Side-chain swaps in a minibinder against a Spo0E-like protein

The surface that the binder covers is a largely helical face of a Spo0E-like sporulation regulatory protein from Cyanophyceae. A strip of leucine, isoleucine, valine and aromatic side chains runs along it, bordered by acidic and basic residues. The 88-residue binder lays its second helix along the strip, with its first helix beside the acidic edge. All structures and binding outcomes here are computed predictions, and none comes from an assay.

Target: MMDAQSLQERIAQVESKRGMLLRYQADPTLSSLSIDIDQALIEIDDLMAEYQRTFPSGFVGKGAEGID

Starting binder: PSVRRFLRRIRIKLRKARRLLKNMSNIDDMFRLMIRFETIYVFFTILKTAMEEEGVEDEELLEELEELEEEFEEAIEDYKKKAKKILN

Every swap is in the binder and is made on the running best, initially the starting sequence.

The first variant is D28->I, in the second helix, where the aspartate has no steady contact with the target. Placed in the running best, it leaves predicted binding about where it was. The isoleucine only grazes target loop residues S32 and L33, probably burying too little surface to matter. The swap is not kept.

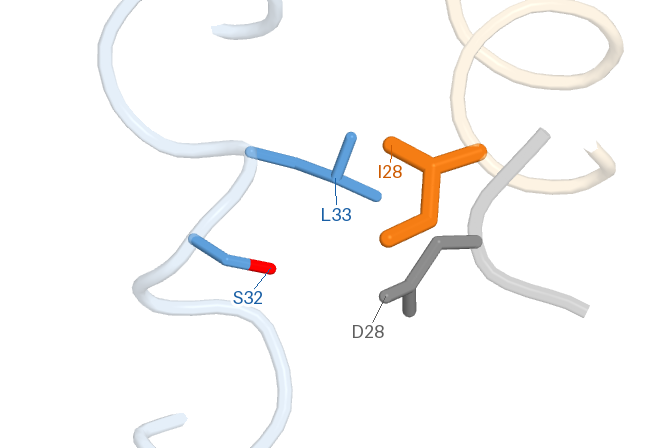
D28->I near target S32 and L33, with the old side chain gray, the new one orange and target residues blue. In every panel, a dashed line is a polar contact in that particular model; the text counts only contacts that most of the models share.

E52->Y, late in the second helix, replaces a glutamate that lies against target M2 and forms a salt bridge with target R10. Relative to the running best, it is predicted to be detrimental to binding. The tyrosine touches target M2 and D3, and the bridge is gone. A bulky, uncharged ring may suit this spot poorly in the present background, though the contacts do not settle the cause. E52 stays.

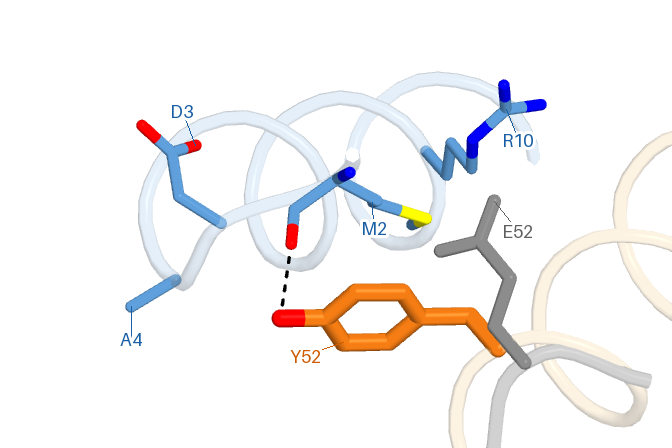
E52->Y with target M2, D3, A4 and R10.

R32->W removes a second-helix arginine that is salt-bridged to target D36. It makes predicted binding little different. The tryptophan meets target L21, D36, I37 and A40, but the pose shifts and the first helix loses its hold on target L47. Gains and losses plausibly cancel, and R32 stays.

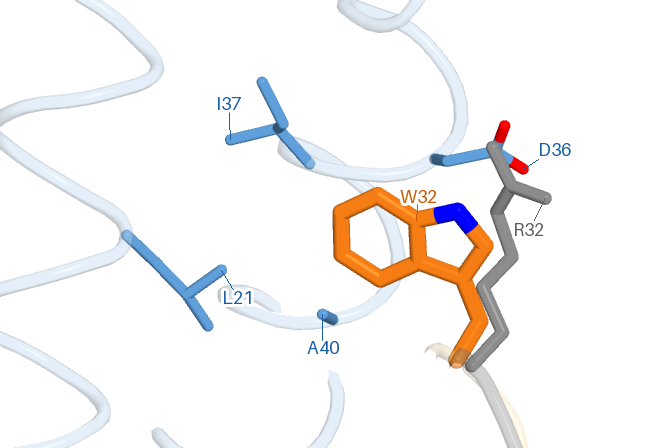
R32->W with target L21, D36, I37 and A40, the old binder overlaid on the new pose.

M34->K changes a second-helix methionine that rests against target Y24. Predicted affinity for the target is logged as improved. The lysine only brushes Y24, so the contacts do not explain the gain. A charged side chain may simply suit a partly exposed rim better than a greasy one. This variant becomes the running best.

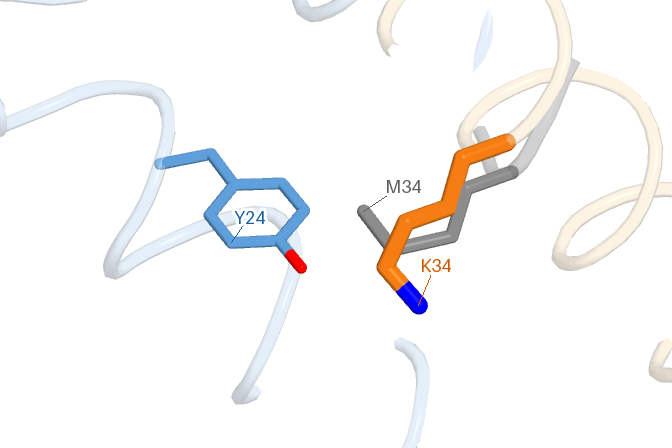
M34->K beside target Y24.

Next come E38->Q, T39->V and T49->M together, all in the second helix. E38 touches target M20 and is salt-bridged to target K17, while T39 skims target A40, E43 and I44. T49 hydrogen-bonds to target R10 and touches target Y51 and F59. Per the model, the set probably boosts affinity. Q38 keeps both neighbors and hydrogen-bonds to K17, V39 settles against A40, and M49 reaches across target M2, R10 and Y51. Binder K34 also gains a hydrogen bond to target Y24. Better nonpolar packing is a plausible reason, but no one swap can take the credit. All three are carried forward.

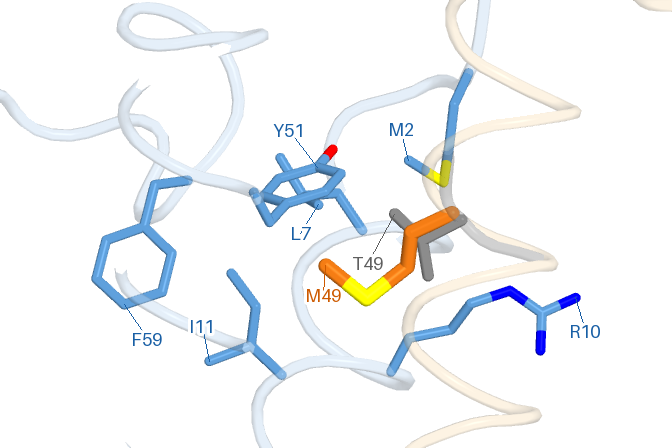
T49->M with target M2, L7, R10, I11, Y51 and F59.

Y41->Q replaces a second-helix ring that lies along target K17. The model returns essentially unaltered binding. The glutamine still touches K17 and adds a hydrogen bond to it, while binder I35 loses contact with target L33 and D36. The position seems to accept either an aromatic or an amide. Y41 stays.

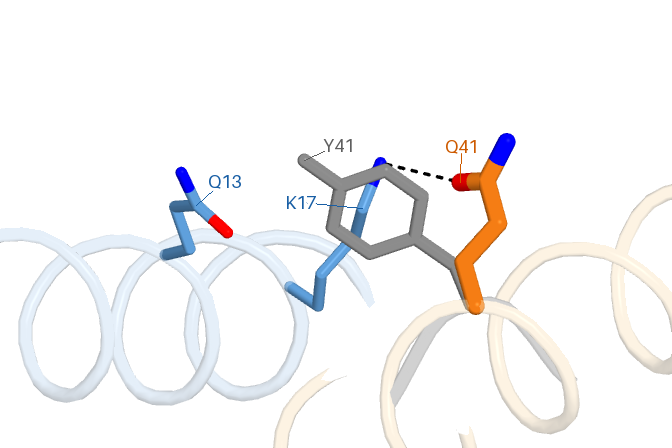
Y41->Q with target Q13 and K17.

E52->D shortens the acid that touches target M2 and pairs with target R10. In the running best, it is predicted to leave binding much as it was. The aspartate keeps M2 but loses the salt bridge, and binder M49 picks up target L7. The bridge thus looks dispensable here, so its loss may not be the whole story for the earlier tyrosine. The swap is not kept.

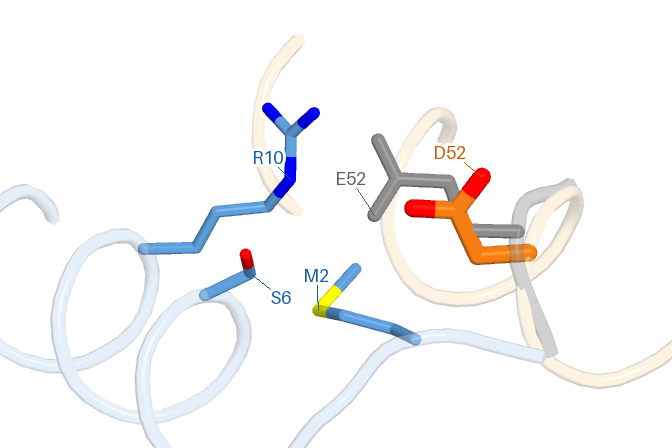
E52->D with target M2, S6 and R10.

P1->G alters the binder's first residue, which makes no lasting target contact. The model rates it as likely neutral for binding. Glycine makes no such contact either, and extra flexibility at a free end probably matters little. P1 stays.

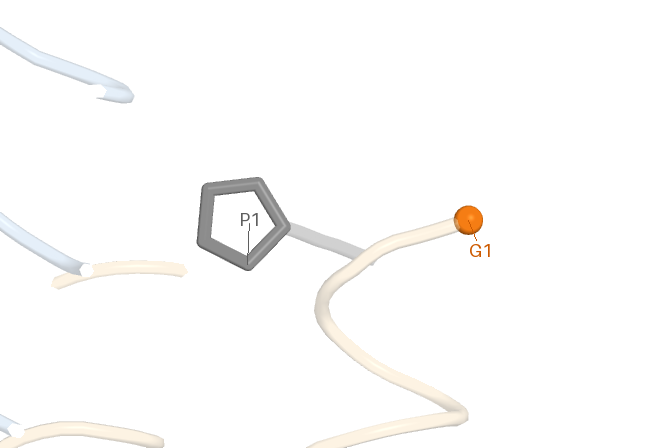
P1->G, the old binder overlaid on the new pose, with no target residue near enough to draw.

V3->I lengthens a side chain at the start of the first helix, also without a steady target contact. It makes predicted binding stronger. The isoleucine remains off the interface and binder F6 loses its contact with target E50, neither of which explains the gain. Isoleucine favors helices somewhat more than valine does, so the effect may lie within the binder. This variant becomes the running best.

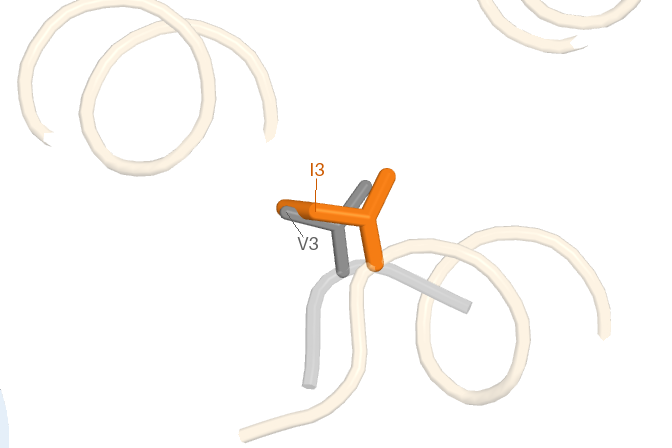
V3->I, with no target residue near enough to draw.

V42->A, F43->L and E52->V arrive together in the second helix. V42 sits among target V14, K17 and I44, F43 leans on target L47, and E52 still meets target M2 and R10. The entry for predicted affinity reads worsened. A42 retains only I44, L43 keeps L47, and V52 keeps M2 without the salt bridge. Thinner packing in the middle of the strip is a likely contributor, though the swaps are not separated. None is kept.

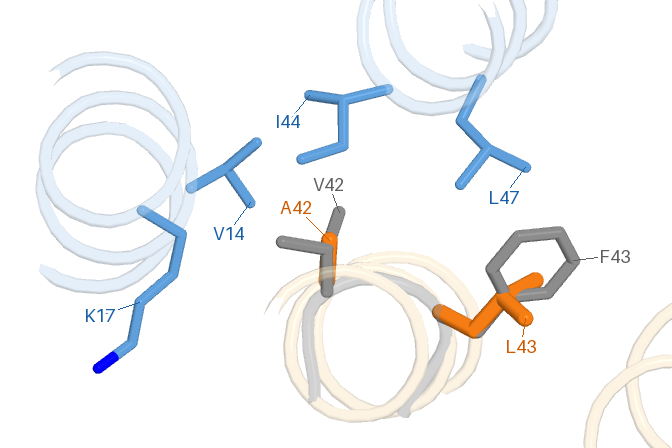
V42->A and F43->L with target V14, K17, I44 and L47.

I46->K changes a second-helix isoleucine nestled against target L47, M48 and Y51. According to the model, it probably lowers affinity. The lysine touches target V14, L47 and Y51 but loses M48, and finds no acidic partner. Placing a charge in this nonpolar patch likely costs more than the long side chain recovers. I46 stays.

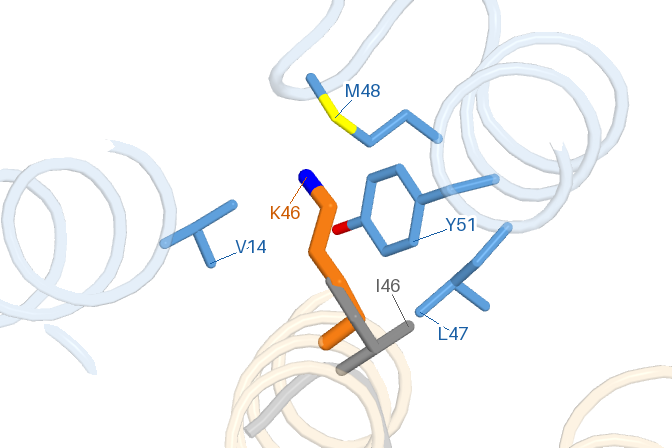
I46->K with target V14, L47, M48 and Y51.

Another variant combines P1->Q at the free end with V42->I and A50->N in the second helix. P1 is off the interface, V42 contacts target V14, K17 and I44, and A50 touches target F55. Modelled binding comes out about unchanged. Q1 stays clear of the target, I42 keeps the valine's partners, and N50 touches target Y51 in place of F55. Position 42 appears to have room for a slightly larger branched side chain, although opposing effects could be hidden. The set is not kept.

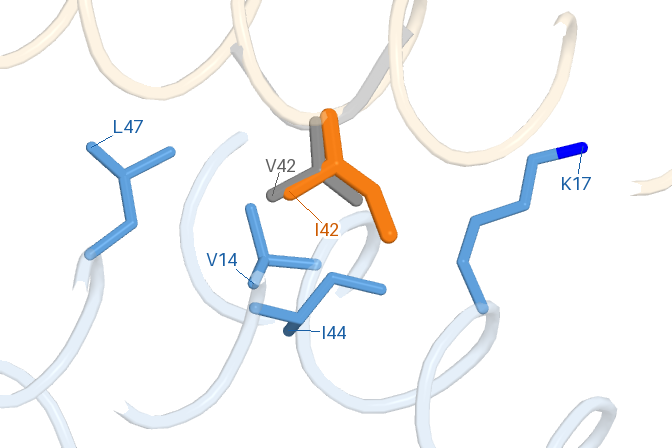
V42->I with target V14, K17, I44 and L47.

F31->L trims a second-helix ring that touches target Y24, L30 and L33. Placed in the running best, it leaves computed binding roughly where it was. The leucine holds only L33, which suggests that the ring's wider reach at this end adds little. F31 stays.

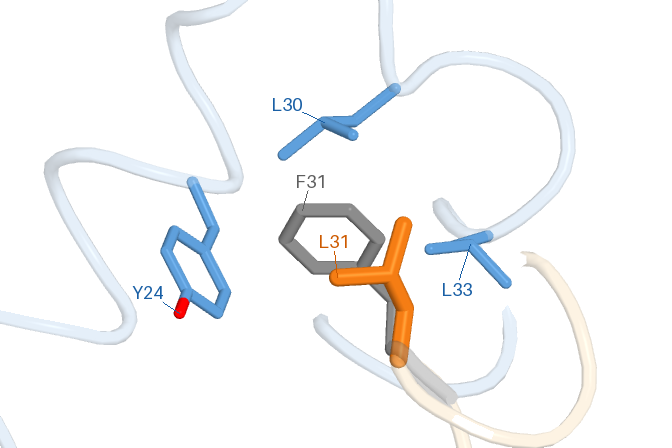
F31->L with target Y24, L30 and L33.

F6->R replaces the first-helix phenylalanine that rests on target L47. Relative to the running best, it is predicted to be strongly detrimental. The arginine leaves L47 for a salt bridge with target E43, and the pose shifts. Binder R9 moves from target E50 to E43, and binder K13 from target E43 to D36. The new pairings apparently cannot replace a nonpolar contact that helps hold the helix in register. F6 stays.

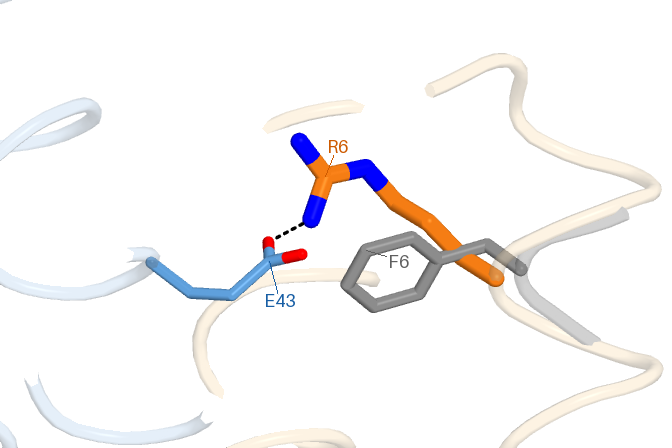
F6->R with target E43, the old binder overlaid on the new pose.

Q38->E, F43->W and E52->Y are combined in the second helix. Q38 hydrogen-bonds to target K17 and touches target M20, F43 contacts target L47, and E52 meets target M2 and R10. Together they make predicted binding no different to speak of. E38 restores the salt bridge to K17, W43 keeps L47 and hydrogen-bonds to target E43, and Y52 spreads over target M2, D3 and L7. The tyrosine's earlier penalty may be offset by the other swaps or eased by the changed background. None is kept.

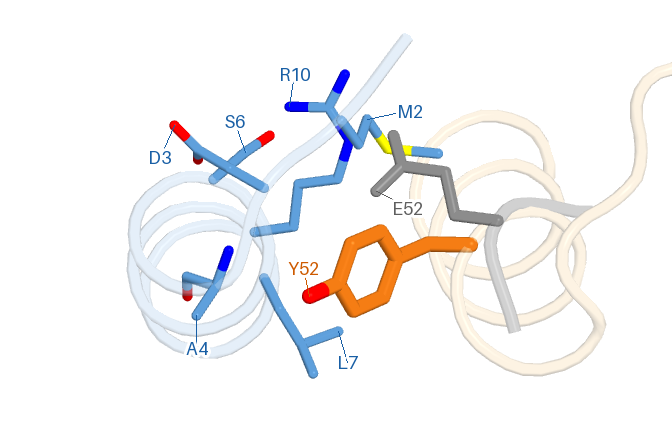
E52->Y with target M2, D3, A4, S6, L7 and R10.

F6->I and K13->Y in the first helix accompany I35->L in the second. F6 touches target L47, K13 is salt-bridged to target E43, and I35 spans target L21, Y24, L33, D36 and I37. Predicted affinity is logged as roughly maintained. I6 keeps L47, Y13 lies against E43 without a bridge, and L35 retains Y24, D36 and I37. Set beside the arginine result, this suggests that position 6 needs nonpolar character more than a ring. The set is not kept.

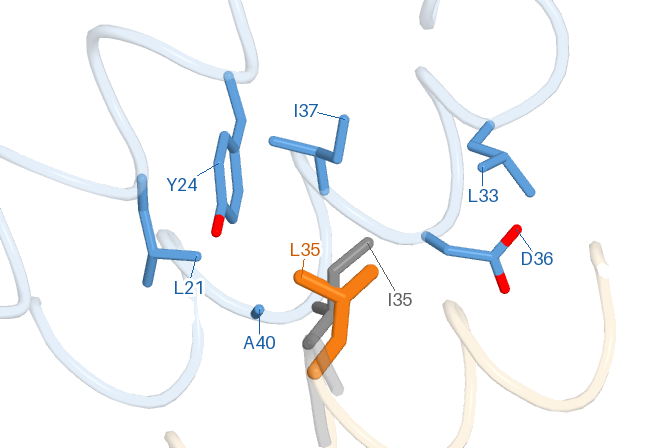
I35->L with target L21, Y24, L33, D36, I37 and A40.

The overall best carries V3->I, M34->K, E38->Q, T39->V and T49->M. It is predicted to bind far better than the start, with a confidently modelled interface.

Final binder: PSIRRFLRRIRIKLRKARRLLKNMSNIDDMFRLKIRFQVIYVFFTILKMAMEEEGVEDEELLEELEELEEEFEEAIEDYKKKAKKILN

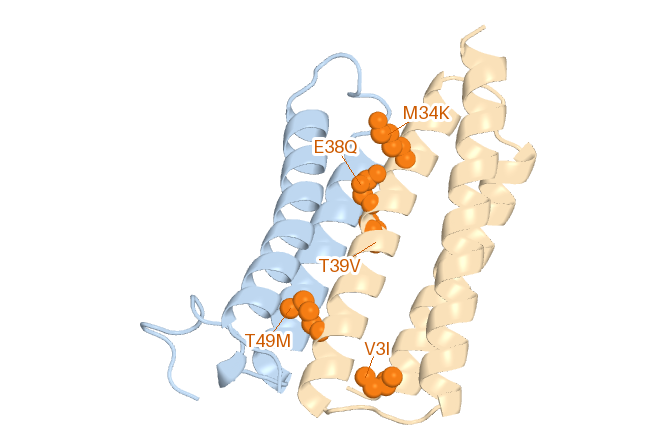
The final complex, with the target pale blue, the binder pale orange and side chains that differ from the start as orange spheres.

For this target, the predictions favor a continuous nonpolar ridge on the binder. It includes a hydrophobic residue at 6 against target L47, isoleucine at 46 against target L47, M48 and Y51, and valine or isoleucine at 42 among target V14, K17 and I44. Aliphatic side chains at 35, 39 and 49 and an aromatic at 43 extend it, though none was tested alone.

Along the edges, the predictions favor lysine over methionine at 34 beside target Y24, and accept a polar partner at 38 for target K17 and either acid at 52 near target R10. Individual salt bridges often appear expendable, and isoleucine at 3 seems to help from outside the interface. The changes to avoid are a positive charge at 6 or 46 and, less certainly, a smaller side chain at 42 or tyrosine alone at 52.